# Substitutions in a minibinder against a NinB family protein

Target, a NinB family protein: MTDLMLRNESDRARLIGYLAGLDLAKPRRLTIVEIRSKRSDAQNRLLWQWNGLIQAHLRDSFGQLASSEEWHEILVAKLWPAEVHPVQLPDGTRYRVGRAKTRKFTTPQMTQYLELLDAYCAEHLQLLLPHPEDLMMAIYCERRGRAA

Starting minibinder: MSKFFRELYRFLSEEPSPEEAVRYLRRLVRRNASDSQLRTAIVAFKIMFSPEEFAEILRRFRS

Predicted complex (target, then binder):
């Protein structure tokens, strides 16, 4: 497997040279993908904390046994509409980008998804997900209550 | 992902009609799906369908 980065014109020149020398006696598939920044580790941890709470809530309310990962797939499919991002090649050919995966979200995309998930759970599943500030407030209230 | 959930997810990914969803639930009953499997499918339908569509699915399934 060959994995080349295309960050600048020097990388472009190297790829062109590689392709020029490539033996095509057997067919080859070329895949080019956009390098995207990853979501923060904190957002990812919050997402999976929330996914666990959603799973427990759905189990407790409806008696289901699917995993957090399984419900995550359903909720992403519901809340992050499959955007058809046609990629138009120079010859006019168009392709669709597949369904989004949260591991590929940028930080702003993850923020937007978390907001959608929070609103959906509150509005449609009657589940209030904890926010980082709410967790700190709960700890603060617990400490004040004990100190009093 | 369990085989059950992968099949359910594949079915839902094709944007089925409420009628197709009712047939899916009836097929699960015929195949002796467990209560928890049936509940899982119903919750997934609650999430994926509109409230009006989901109510129609339940009404038809019970009739």
């Amino acid at each position: 497997m060959t994995d080349l980065m295309l960050r600048n014109e020097s990388d472009r020149a190297r790829l062109i040279g590689y392709l020029a020398g490539l033996d095509l006696a057997k067919p080859r598939r070329l895949t080019i993908v956009e390098i995207r920044s990853k979501r923060s580790d904190a957002q990812n941890r919050l997402l999976w904390q929330w996914n666990g709470l959603i799973q427990a809530h759905l189990r407790d309310s409806f008696g289901q046994l699917a995993s957090s990962e399984e419900w995550h797939e359903i909720l992403v499919a519901k809340l992050w509409p499959a955007e058809v991002h046609p990629v138009q090649l120079p010859d006019g050919t168009r392709y669709r980008v597949g369904r989004a995966k949260t591991r590929k979200f940028t930080t702003p995309q993850m923020t937007q998804y978390l907001e959608l998930l929070d609103a959906y759970c509150a509005e449609h599943l009657q589940l209030l997900l904890p926010h980082p500030e709410d967790l700190m407030m709960a700890i603060y209230c617990e400490r004040r209550g004990r100190a009093a | 992902m369990s085989k059950f959930f992968r099949e359910l997810y594949r079915f839902l990914s094709e944007e089925p009609s409420p009628e197709e969803a009712v047939r899916y639930l009836r097929r699960l009953v015929r195949r002796n799906a467990s209560d928890s499997q049936l509940r899982t499918a119903i919750v997934a339908f609650k999430i994926m369908f509109s409230p009006e569509e989901f109510a129609e699915i339940l009404r038809r399934f019970r009739s």

All structures and binding outcomes here are computed by a model, not measured.

Design 1. Consider Ser2→Pro with Ser36→Trp, a pair that greatly worsens predicted binding. In the baseline, Ser2 lies in the binder's opening loop and hydrogen-bonds through its backbone to target Glu70, while Ser36, in helix 3, rests against target Leu65. The model can no longer place the binder reliably. Proline has no backbone NH to donate and tryptophan needs far more room than serine, so either could be responsible.

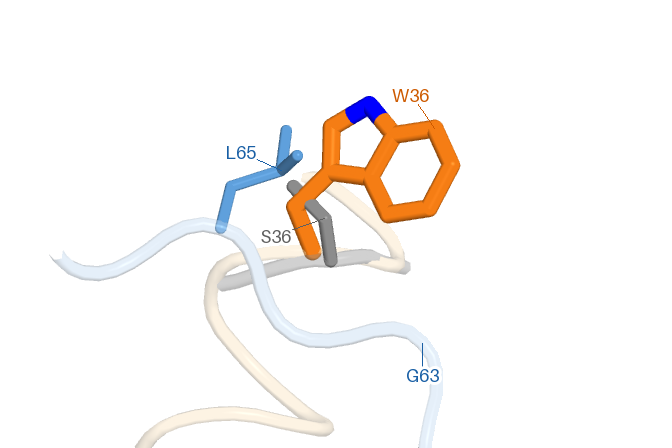
Ser36→Trp laid onto the baseline pose near target Gly63 and Leu65, with the old side chain gray, the new one orange and target residues blue. Dashes in these pictures mark polar contacts in a single prediction; the text follows the consensus of the predictions, so the two can differ.

Design 2. Under Ala44→Phe, the predicted affinity moves sharply downward. Ala44, in helix 3, sets its methyl group against target Trp71, and with phenylalanine there no dependable complex emerges. The helix probably lies too close to the target to admit a ring.

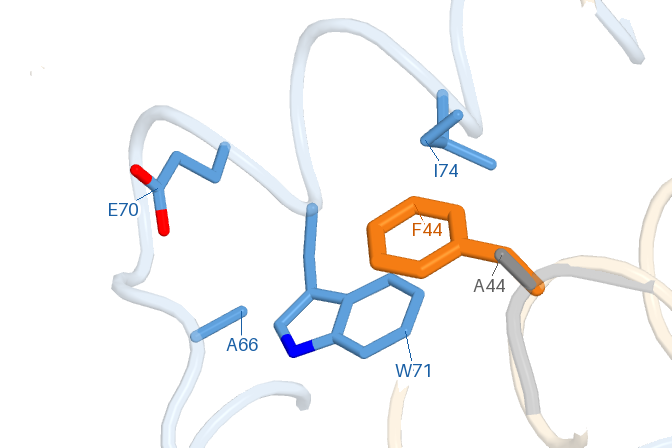
Ala44→Phe on the baseline pose, with target Trp71 and Ile74.

Design 3. Given Arg39→Tyr and Thr40→Met, the model expects much diminished binding. In helix 3, Arg39 hydrogen-bonds to the backbone of target Phe62 and touches Gly63, while Thr40 meets Trp71. The binder's position becomes uncertain. A rigid ring at 39 or a longer chain at 40 may fit poorly, but their effects cannot be separated.

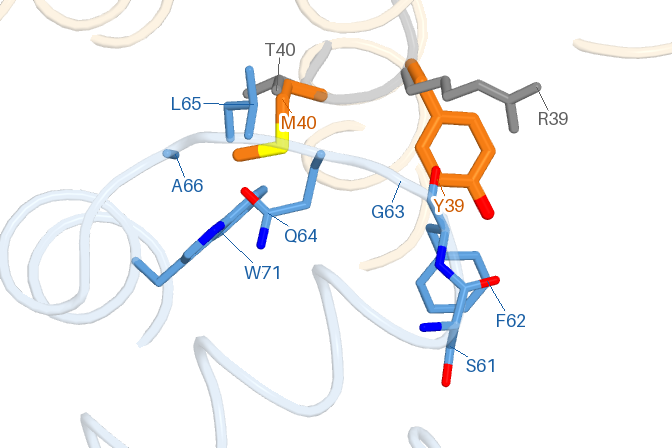
Arg39→Tyr and Thr40→Met on the baseline pose, with target Phe62, Gly63 and Trp71.

Design 4. Against the baseline, Phe5→Met with Ala44→Leu likely loses heavily on binding. Phe5, in helix 1, covers target Ala66, Glu70 and Ile74, and the variant has no convincing docked arrangement. Methionine lacks the ring's broad face, while leucine may crowd target Trp71, as suspected for phenylalanine at 44.

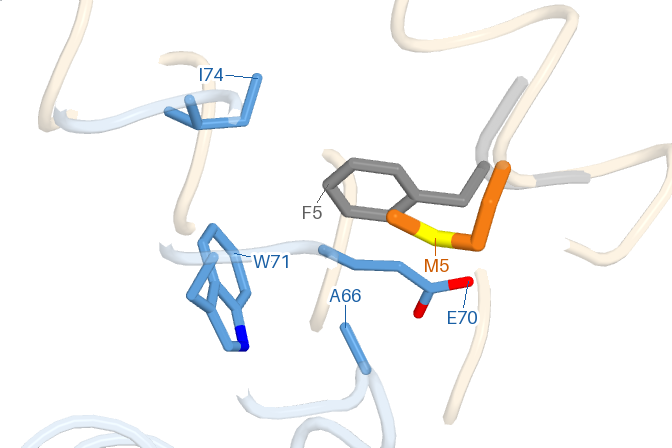
Phe5→Met on the baseline pose, with target Ala66, Glu70 and Ile74.

Design 5. Consider Val43→Leu with Ile47→Val, which leaves predicted binding far weaker. Both sit in helix 3, where Val43 fits against target Leu58, Phe62 and Trp71, and Ile47 against Trp71, Ile74, Leu75 and Lys78. The model finds no trustworthy pose. One side chain gains a carbon and the other loses one, suggesting that this hydrophobic patch selects for shape as well as greasiness.

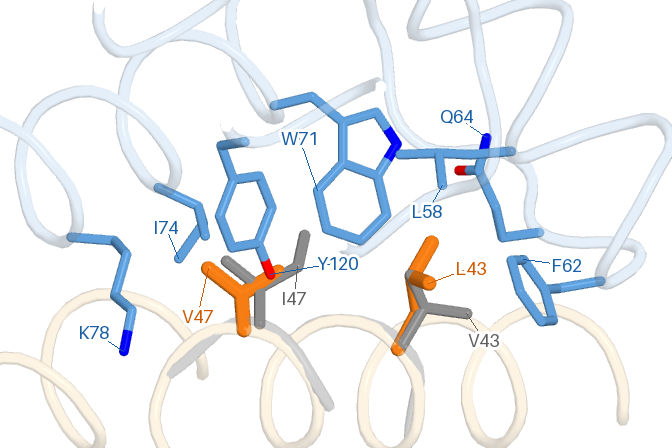
Val43→Leu and Ile47→Val on the baseline pose, with target Leu58, Phe62, Trp71 and Ile74.

Design 6. Under Leu12→Asn, Arg39→Glu and Ile47→Ala, the computed affinity falls steeply. Leu12, in helix 1, only grazes target Ile74, glutamate reverses the charge at 39, and alanine removes most of the side chain that reaches target Trp71, Ile74 and Leu75. The docking is again unresolved. Lost hydrophobic contact at 47 is a plausible cause, though any of the three may contribute.

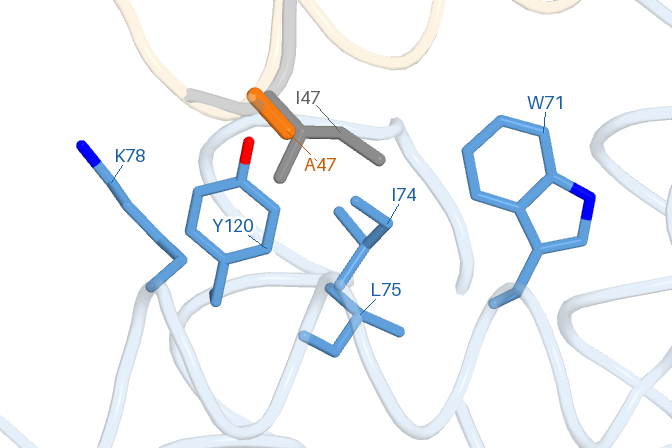
Ile47→Ala on the baseline pose, with target Trp71, Ile74, Leu75 and Lys78.

Design 7. Given Ser2→Lys, the model expects greatly reduced binding. It cannot settle on a pose, although lysine could keep the backbone hydrogen bond to target Glu70 and would complement its charge. The contacts do not explain this. Since the proline design also loses, serine's small polar side chain may matter at the start of helix 1.

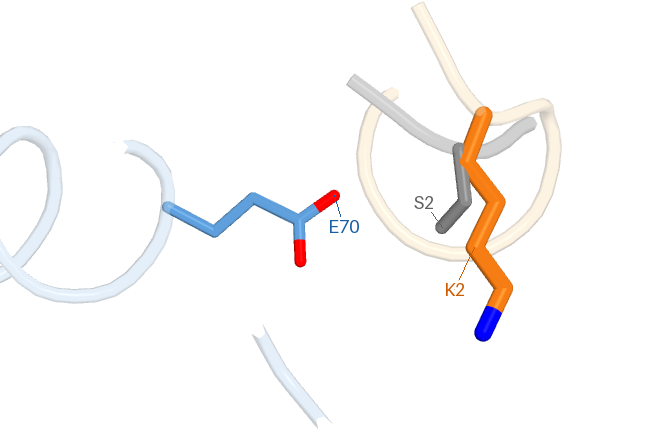
Ser2→Lys on the baseline pose, with target Glu70.

Design 8. Compared with the baseline, Phe5→Ala is predicted to lose by a wide margin. Only a methyl group remains of the side chain that covers target Ala66, Glu70 and Ile74, and the complex becomes ill-defined. This lone substitution suggests that the ring helps anchor helix 1.

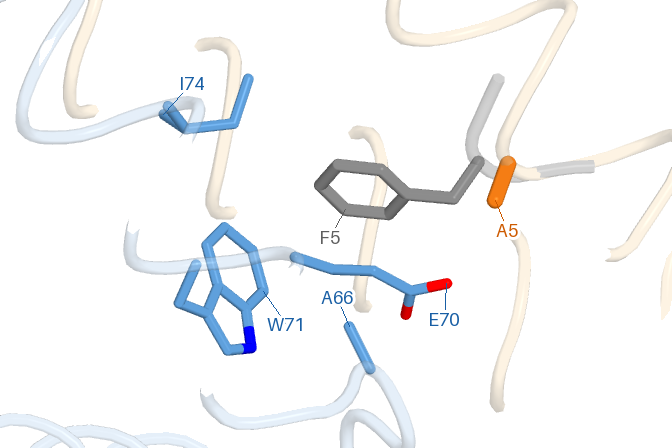
Phe5→Ala on the baseline pose, with target Ala66, Glu70 and Ile74.

Design 9. Consider Met1→Asn with Tyr9→His, which tends to leave predicted binding alone. The binder's first residue gives up its contacts with target Glu70 and Glu73. In helix 1, the smaller histidine still touches Glu73 but no longer reaches Ile74. These contacts appear dispensable in this setting, and the baseline stays.

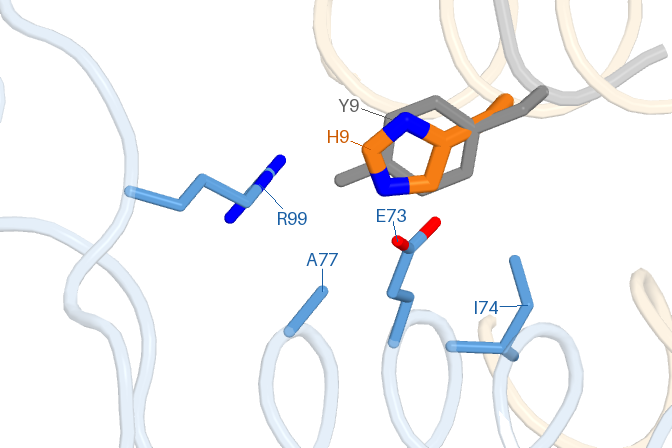
Tyr9→His with target Glu73 and Ile74.

Design 10. Under Glu14→Gln and Lys46→Tyr, the modelled affinity moves upward. Position 14, in helix 1, has no lasting target contact before or after. In helix 3, Lys46 leans on target Phe62, whereas Tyr46 hydrogen-bonds to the backbone of His124 and lies against Leu125. Tyrosine plausibly suits this spot by combining a hydrophobic ring with a polar tip, although removing the charge at 14 may also help. Elsewhere, binder Tyr9 gains contact with target Arg99, and binder Glu15 forms a salt bridge with Arg96. This design becomes the baseline.

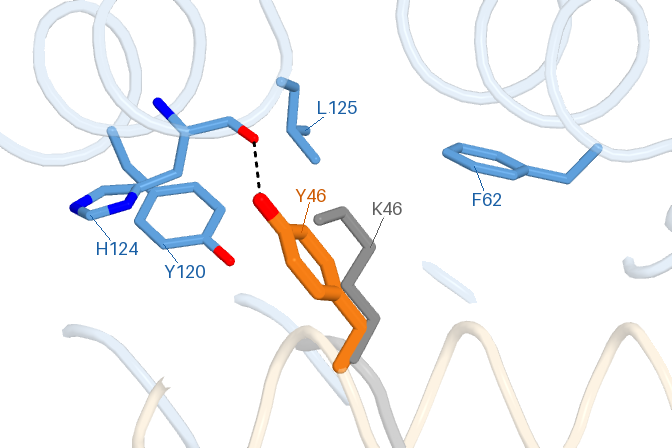
Lys46→Tyr with target Phe62, His124 and Leu125.

Design 11. Given Glu15→Lys, Arg39→Ser and Tyr46→Phe, the model expects far poorer binding. Lysine puts a positive charge in the loop facing target Arg96, serine is probably too short to reach the Phe62 backbone, and phenylalanine lacks the hydroxyl that bonds to His124. No reliable pose remains, and the loss cannot be assigned to any one substitution.

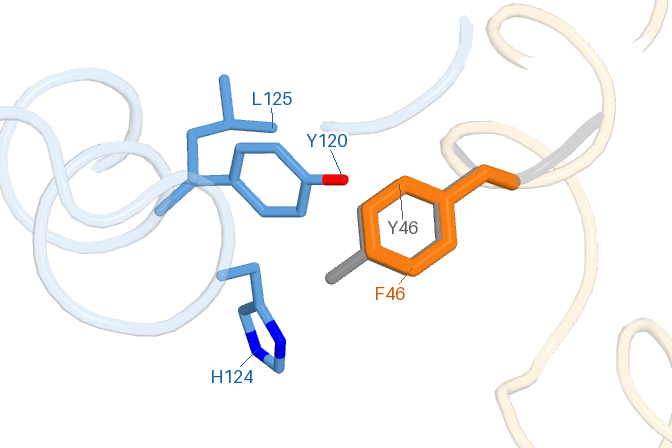
Tyr46→Phe with target Tyr120, His124 and Leu125.

Design 12. Against the baseline, Arg39→Met with Ala44→Ile likely loses badly on binding. Met39 trades the contacts with target Phe62 and Gly63 for Leu65, and Ile44 touches Ile74 as well as Trp71. Along helix 3, Ser36 swaps Leu65 for a hydrogen bond to the Gln64 backbone, Thr40 moves from Trp71 to Leu65, and Val43 loses Leu58. The helix seems to be displaced, which would fit a third larger residue at 44 having too little room.

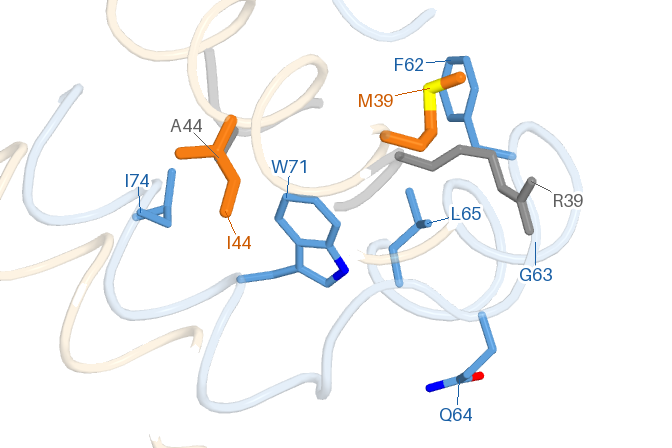
Arg39→Met and Ala44→Ile with target Phe62, Leu65, Trp71 and Ile74.

Design 13. Consider Arg10→Glu, which improves predicted binding. Neither side chain at this helix 1 position keeps contact with the target. Binder Ser2 gains a hydrogen bond to target Glu70, while binder Glu15 packs less against Arg96 but retains the salt bridge. The contacts offer no clear explanation, though a more negative binder might suit the target's Arg96 and Arg99 at a distance. The substitution is carried forward.

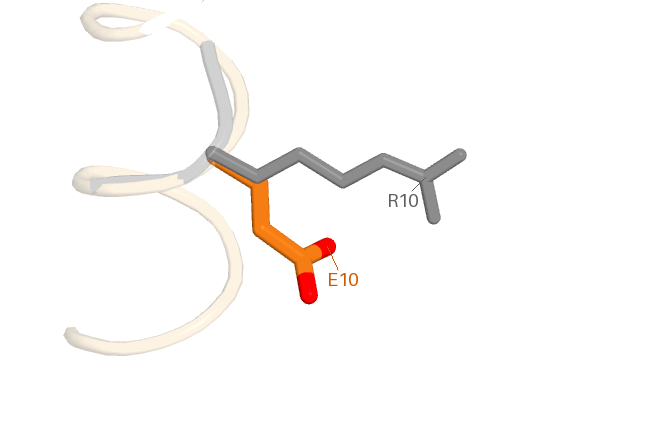
Arg10→Glu, with no target residue close enough to draw.

Design 14. Under Glu15→Pro, Arg39→Ala and Glu53→Asp, the predicted affinity rises. Pro15 gives up the salt bridge to target Arg96, and position 53, in helix 4, stays clear of the target. Arg39, which by now only touches target Gly63, gives way to an alanine against Gln64. Proline may stiffen its loop and alanine favors a helix, but neither can be credited alone. The result does suggest that the salt bridge and Arg39 are both expendable, and all three substitutions enter the baseline.

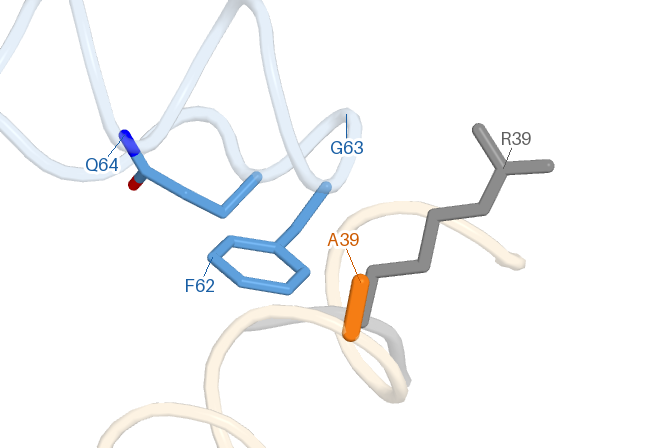
Arg39→Ala with target Phe62, Gly63 and Gln64.

Design 15. Given Met1→Gln, Gln14→Gly and Val43→Ser, the model expects severely diminished binding. Gln1 still touches target Glu70 and hydrogen-bonds to Glu73, while Gly14 loses a faint contact with the target strand at Tyr95, Arg96 and Val97. Ser43 keeps Trp71 but loses Leu58 and Phe62. A small polar group in this hydrophobic patch is the likeliest cause, though glycine may also loosen helix 1.

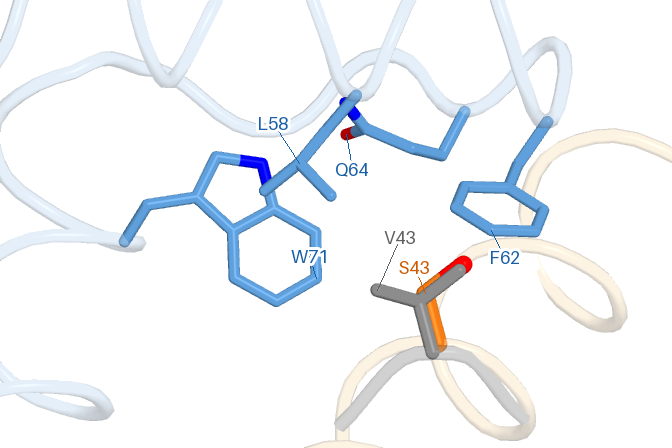
Val43→Ser with target Leu58, Phe62 and Trp71.

Design 16. Against the baseline, Phe49→Ile likely ties on binding. Phe49, in the loop after helix 3, just brushes target Lys78, and isoleucine makes no persistent contact. So slight a contact probably contributes little, and the baseline is unchanged.

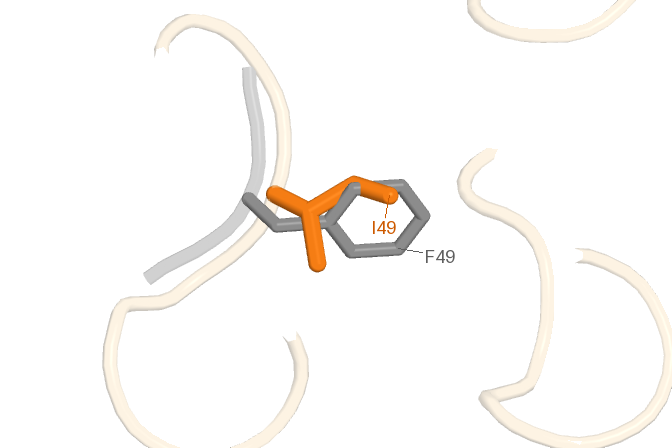
Phe49→Ile, with no target residue close enough to draw.

The best overall is design 14, which is predicted to bind far better than the starting minibinder and has a confidently modelled interface. It carries Arg10→Glu, Glu14→Gln, Glu15→Pro, Arg39→Ala, Lys46→Tyr and Glu53→Asp.

Final sequence: MSKFFRELYEFLSQPPSPEEAVRYLRRLVRRNASDSQLATAIVAFYIMFSPEDFAEILRRFRS

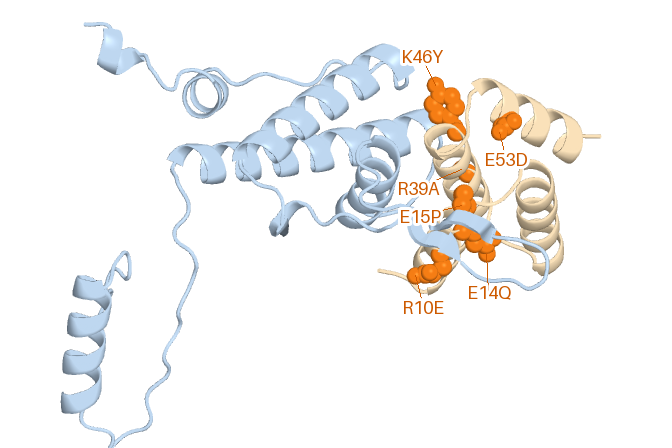
The whole final complex, with the target pale blue, the binder pale orange and side chains that differ from the start as orange spheres.

The predictions favor a binder that closely fits the target's helical, hydrophobic patch of Leu58, Phe62, Trp71, Ile74 and Leu75. Helix 3 supplies most of that fit, with branched hydrophobic side chains at Val43 and Ile47, a small one at Ala44, and Thr40 and Met48 alongside. Phe5 adds an aromatic ring over target Ala66, Glu70 and Ile74, and position 2 does best as serine beside Glu70.

At the edges, the favored design reaches the target's backbone, bonding Tyr46 to His124 and the main chain of binder Ser13 to that of Val97. It also has glutamate at 10 and alanine at 39, the latter supported only in combination. Positions 1, 9 and 49 tolerate some change. The predictions argue against bulk at 44, a shortened side chain at 5 and lysine at 2. Less directly, since these were tried only alongside other substitutions, they also discourage resizing 43 or 47 and making 43 polar.